The starting design is a 63-residue, three-helix minibinder lying against a SOUL heme-binding protein from Verrucomicrobiota.

Target sequence: MRSSAIFCIFLFTMSLTHAADQAFARTDPGVIEVKTLPAGRLLVCEGEGDYFNQSNSLFRPLFRYIQSHDISMTTPVEARIEPGTMIFWVAADQIEKADESNDEVQVIDVEERTVAAIGKRGGYSQSNFEEARAELLQWIEEREDLEIAGEPYAVYWNGPFVPGPFKKFEVQVEVRR

Starting design: QSAEEIAQLGYEAFKAFLEVADEIESEEGERELFEQGYQELKKESPEIAQVVLDLYKKWKAQQ

This is the structural model for those sequences.
């Protein structure tokens, strides 16, 4: 009789592969919730001015960084609006590969944080962001048990190939009870 | 979705790829970006993904 340990190791490996594709669980379209984001390591490219006028140019330094450090692309991508900033999460098992900042990309460690999140389907436009943000902030105001602790930002789950009707995004804002 | 809608969405997806590919400096990076995007799209719509794949193959054959 044997080798249940080998079978368990195989299943554990498969679970880790799936978890490494996403930094945290998505808030699905149509849902508003409070959730805790994990601690992690971020790659941050900050531009000047508005995010929606420069998203492709923010992408290039980040993509070059992960390629040159042999880091896999993850989801989601975070977008801060002003100043326009694009943020990649480093997979938990690749943190040691993101070992230095350069002129264009800063490496930052973050702790767990609590956010309110609204899930949406649609393209990654300024108007869609503003509409989702307004709905989220109204939801927070109506609850009375949450205090806003930061600026709202976008969370983009899909790459450029996914057409707008299929794209999924969130707006999040840090909150305290 | 109609065949026409699928073709149009695939064309728009491929155009979006070309815009991002302009920011990529290596053929290896371009191929990796395409493969990741193709697999993601295939999970959402195999039909649209096939349109994108056909466009990509045609584009590469013309280079």
């Amino acid at each position: 009789m044997r080798s249940s340990a080998i079978f368990c190791i195989f299943l554990f490996t498969m679970s880790l592969t799936h978890a490494a594709d996403q930094a945290f669980a998505r808030t699905d379209p149509g849902v508003i919730e409070v959730k805790t984001l994990p601690a992690g390591r971020l790659l941050v490219c900050e531009g000047e001015g508005d995010y929606f006028n420069q998203s492709n140019s923010l992408f290039r330094p980040l993509f070059r960084y992960i390629q040159s450090h042999d880091i896999s692309m993850t989801t989601p991508v975070e977008a801060r609006i002003e100043p326009g900033t694009m943020i990649f999460w480093v997979a938990a098992d690749q943190i040691e590969k993101a070992d230095e900042s350069n002129d264009e990309v800063q490496v930052i460690d973050v702790e767990e944080r609590t956010v309110a999140a609204i899930g949406k389907r649609g393209g990654y436009s300024q108007s869609n962001f503003e509409e989702a943000r307004a709905e989220l902030l109204q939801w927070i105001e109506e609850r009375e048990d949450l205090e806003i602790a930061g600026e709202p930002y976008a969370v983009y789950w899909n790459g450029p190939f996914v057409p707008g009707p299929f794209k999924k995004f969130e707006v999040q804002v840090e909150v305290r009870r | 979705q109609s065949a026409e809608e699928i073709a149009q969405l695939g064309y728009e997806a491929f155009k979006a790829f070309l815009e991002v590919a302009d920011e990529i400096e290596s053929e290896e990076g371009e191929r990796e970006l395409f493969e990741q995007g193709y697999q993601e799209l295939k999970k959402e719509s195999p039909e649209i993904a096939q349109v994108v794949l056909d466009l990509y193959k045609k584009w590469k054959a013309q280079q």

All structures and binding effects here come from computation, with none measured in the lab.

The binder covers two patches. One is the target's loop from N158 to P163, with F166 and K168 just beyond it. Here the binder's A13, F17 and F34 gather around target F161, while its E40 hydrogen-bonds to the loop. The other is a target helix bearing F59, R60, F63 and Q67, met by binder residues from V20 to L33.

The first mutant is Q1M, at the binder's N-terminus, where glutamine grazes target F166. The predicted binding outcome, compared with the start, is a wash. Methionine makes the same glancing contact, probably too little to matter by itself.

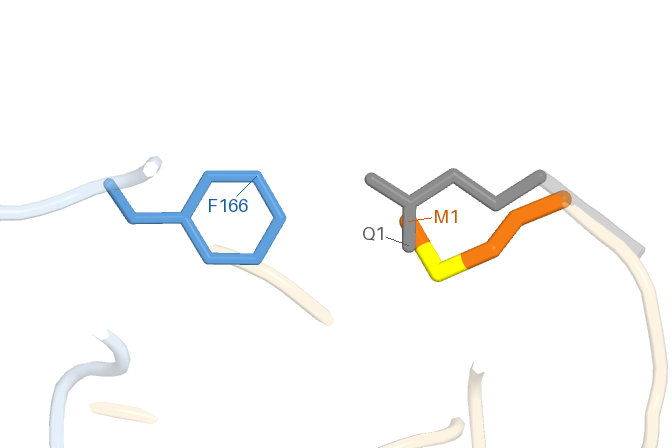
Q1M beside target F166, with the old side chain in gray, the new one in orange and target residues in blue. Dashes in these pictures mark polar contacts in a single prediction; the text follows the consensus of the predictions, so the two can differ.

E23S shortens a helix 1 glutamate that rests against target R60. This binder is likely on par with the start. Serine still meets R60, which suggests the contact needs neither length nor negative charge.

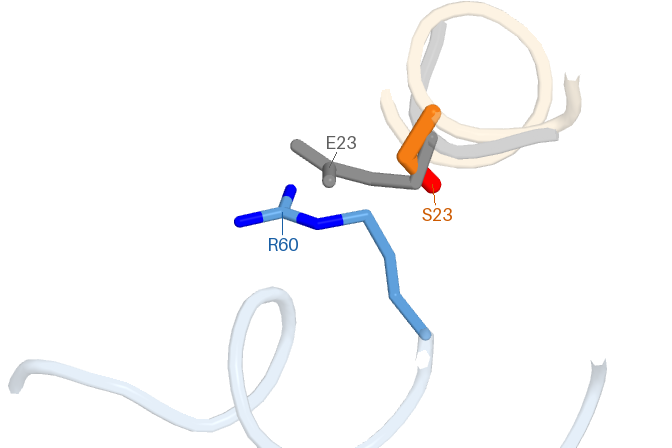
E23S and target R60, with the old binder overlaid on the new pose.

Next come A13L and I24L together. The alanine sits against target F161, and the isoleucine, in a loop, against target F63. The computed result is much weaker binding, with no reliable placement on the target. Leucine may crowd F161 where alanine fits, but the two edits can't be judged separately.

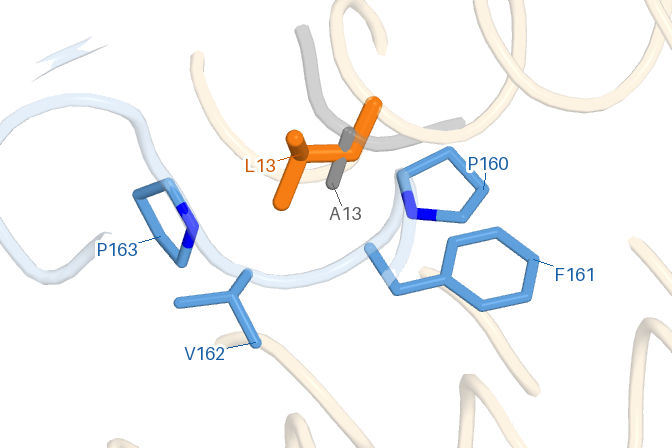
A13L near target P160, F161, V162 and P163.

Q1I and L41Y change the terminus near target F166 and a helix 2 leucine that brushes target F161, V162 and P163. Against the start, the predicted outcome is a large loss, and no convincing complex emerges. Tyrosine could be too bulky beside the loop, though Q1I may contribute.

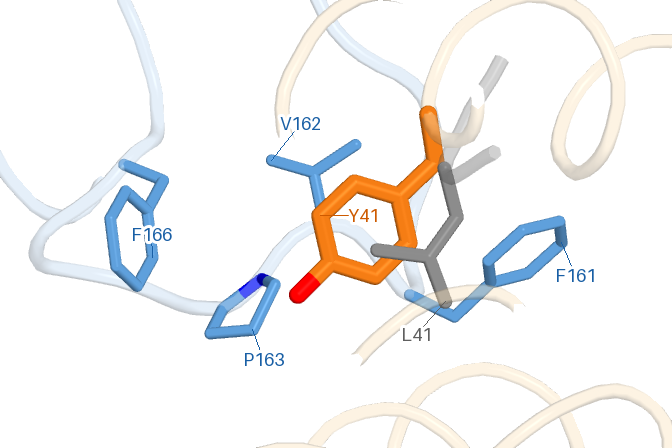
L41Y near target F161, V162, P163 and F166.

Another pair is E19T and E40N. The binder's E19 only skims target N56, while E40 hydrogen-bonds to target N158 and the G159 backbone and lies against N158 and V162. This mutant is likely a poorer binder than the start. Asparagine keeps both hydrogen bonds but loses the packing, and threonine still skims N56. Binder L41 and S45 settle against target V162 and F166, respectively, apparently without making up the difference. Glutamate's extra reach may be what is missing.

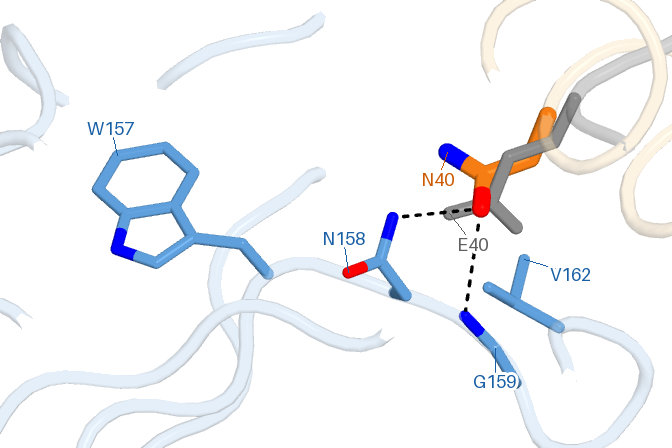
E40N with target W157, N158, G159 and V162.

E40Y replaces that same loop-gripping glutamate with an aromatic residue. Computed binding is far weaker, and the binder has no dependable pose. The rigid ring probably can't reproduce glutamate's fit against the loop.

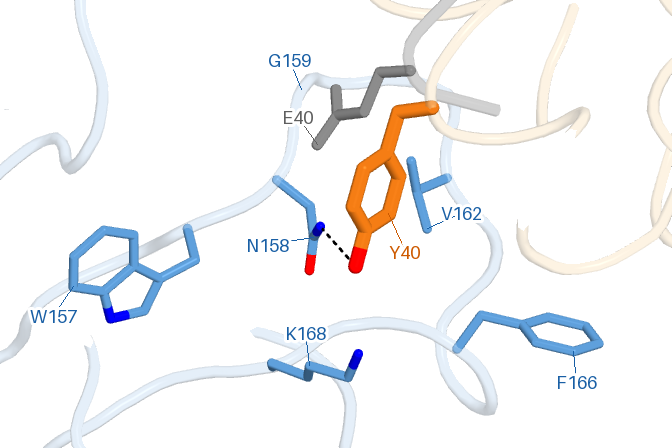
E40Y with target N158, G159, V162 and their neighbors.

G29W and I48F add two aromatics. The helix 2 glycine is just within reach of target F63 and Q67, and the helix 3 isoleucine leans on target F166. Relative to the start, the predicted outcome is a loss. Tryptophan spreads over target F63, I66, Q67, D70 and I71, and phenylalanine meets target P163 and F166. Binder V20 and E23 gain contacts too, including a salt bridge from E23 to target R64, but binder L9 comes off P163. The contacts don't clearly explain the loss, a reminder that touching more of the target is no guarantee of improvement.

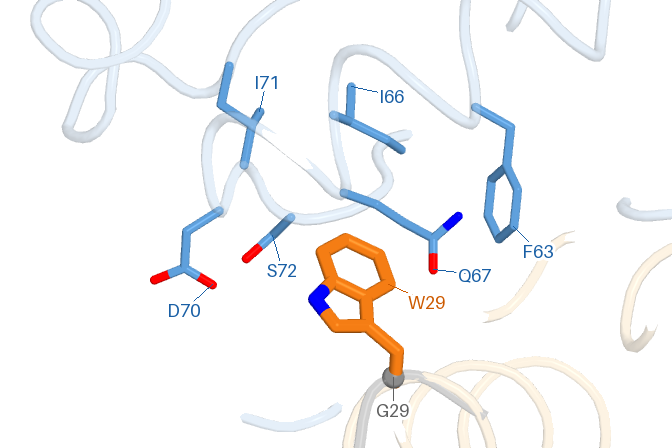
G29W with target F63, I66, Q67, D70 and I71, the old binder overlaid on the new pose.

F17L removes a helix 1 ring that presses against target F161. The mutant is expected to be a poorer binder than the start. Leucine still reaches F161, but the pose shifts, perhaps because a smaller, nonaromatic side chain seats the target's ring less well.

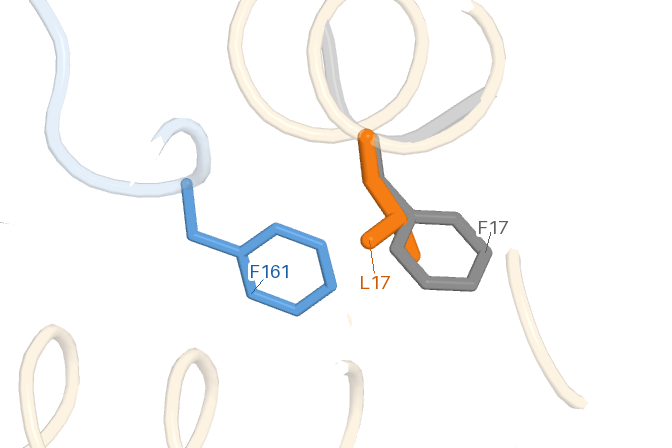
F17L and target F161, with the old binder overlaid on the new pose.

F17W puts a larger ring at the same contact with target F161. Computed binding is essentially unaltered. Tryptophan keeps the contact, and together with the leucine result this suggests that an aromatic face matters here, while extra size adds little.

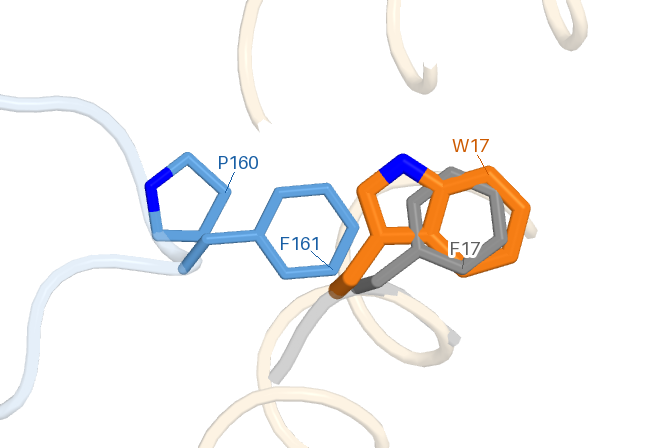
F17W with target P160 and F161, the old binder overlaid on the new pose.

E23Y returns to the glutamate against target R60. The predicted outcome, again relative to the start, is a wash. Tyrosine lies against the arginine, as serine does, so the position seems tolerant of very different sizes.

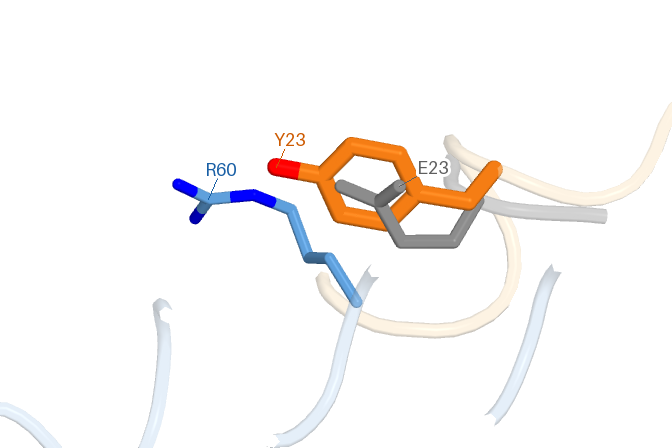
E23Y and target R60, with the old binder overlaid on the new pose.

G37Y adds a large side chain in helix 2, where glycine lightly touches target F161. This is likely a much poorer binder than the start, with no trustworthy bound arrangement. Glycine may be leaving room that the target's loop needs.

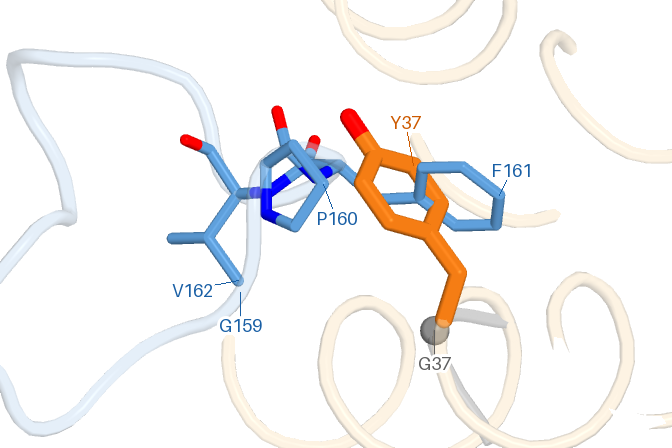
G37Y overlaid on the earlier design's pose, with target G159, P160, F161 and V162.

E44L swaps a helix 2 glutamate, salt-bridged to target K168, for leucine. The computed result is tighter binding. The salt bridge goes, and leucine nestles against target V162. Burying nonpolar surface plausibly pays more than an ion pair that must compete with water. E44L is carried forward in the best design so far.

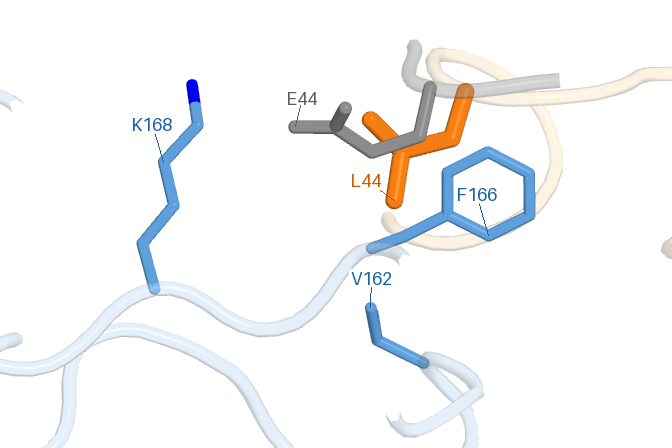
E44L with target V162, F166 and K168.

On that background, E19T alone changes the glutamate that skims target N56. Compared with the best design so far, the predicted outcome is a wash, and the contact stays marginal. This points to E40N as the cause of the earlier pair's loss, although the backgrounds differ.

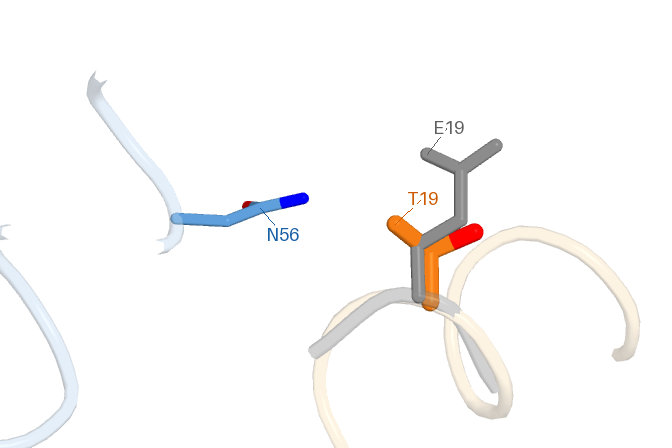
E19T beside target N56.

L9Y enlarges a helix 1 residue that rests on target P163. The mutant is likely a better binder than the best design so far. Tyrosine keeps P163 and adds target P165 and F166, while binder I48 lets go of F166. Aromatic rings stack well against proline and phenylalanine, which may explain the gain. L9Y is kept alongside E44L.

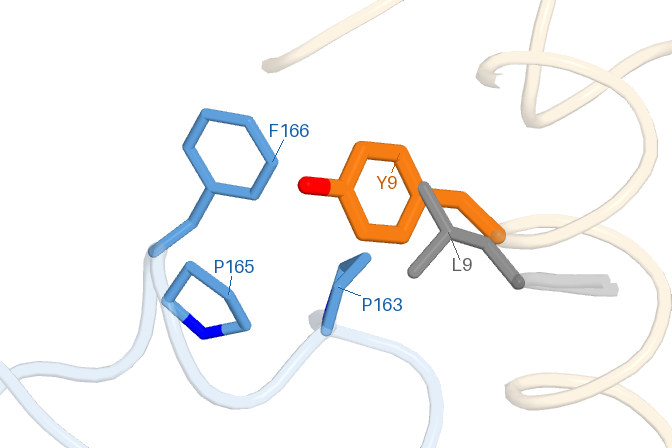
L9Y with target P163, P165 and F166.

Q39W changes a helix 2 glutamine with no consistent partner on the target. Computed binding is about the same as for the best design so far. Tryptophan hydrogen-bonds to the backbone of target S15, but this contact outside the two main patches seems to add little.

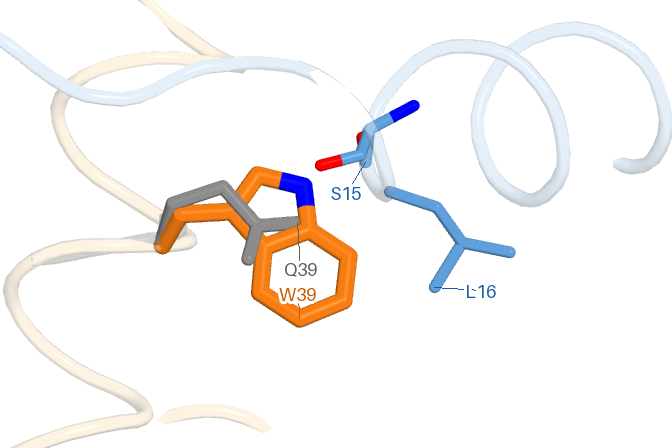
Q39W with target S15 and L16, the old binder overlaid on the new pose.

L41P replaces a leucine that now sits against target F161. Next to the best design so far, the predicted outcome is a large loss, with no credible pose. Proline lacks the backbone NH that a helix relies on, so it probably distorts helix 2 as well as removing leucine's contact.

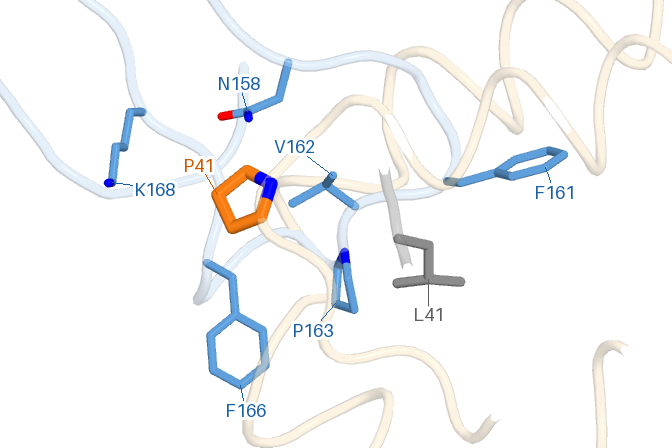
L41P overlaid on the earlier design's pose, with target F161, V162, P163 and their neighbors.

E23D and V52F involve both patches. Binder E23 now touches target N56 and salt-bridges to target R60, and V52, in helix 3, meets target F161. The mutant is likely on par with the best design so far. Aspartate keeps only the packing against R60, and phenylalanine stays on F161. The pose shifts, bringing binder A16 and L33 onto F161 and taking binder F34 off, so gains and losses may cancel.

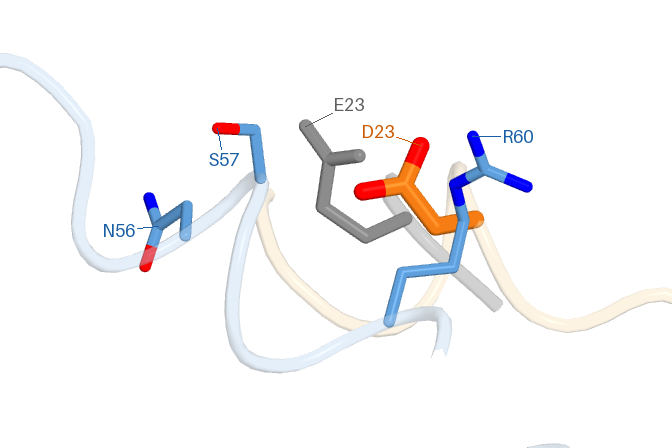
E23D with target N56, S57 and R60.

Q1M and K43Q change the terminus and a helix 2 lysine, neither of which is now in regular contact with the target. Computed binding is tighter than for the best design so far, and both edits are kept. Methionine grazes target F166, and the new glutamine finds no lasting partner, so the contacts don't explain the gain. Q1M alone makes little difference to the start, but the changed background means K43Q can't simply take the credit.

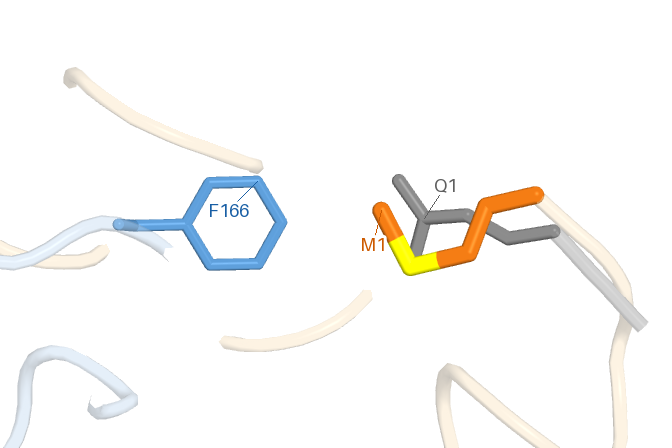
Q1M near target F166.

The best design overall carries Q1M, L9Y, K43Q and E44L. It is predicted to bind far better than the start, with a confidently modelled interface in which its L44 now rests against target F166.

Final design: MSAEEIAQYGYEAFKAFLEVADEIESEEGERELFEQGYQELKQLSPEIAQVVLDLYKKWKAQQ

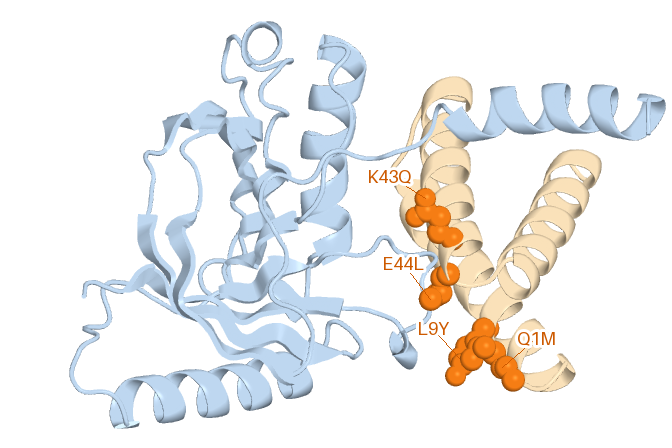
The final complex, with the target in pale blue, the binder in pale orange and the side chains that differ from the start as orange spheres.

The predictions favor a binder that cradles target F161. That means an aromatic residue at binder position 17, supported by nonpolar F34, L41 and V52, with small residues at 37 and probably 13. They favor glutamate at binder position 40, where it both hydrogen-bonds to the loop and packs against it. The target's nonpolar stretch of V162, P163, P165 and F166 is best served, among the residues tried, by binder Y9 and L44.

On the target's helix, the final binder retains nonpolar V20, I24 and L33 against F59 and F63, and its E25 and E32 pair with target R60 and Q67, though none of these is tested alone. Binder positions 19, 23 and 39 appear tolerant. The predictions argue against crowding the target's loop with bulky side chains at 37 or 40, and possibly 13 or 41, against losing the ring at 17, and against putting proline into helix 2 at 41.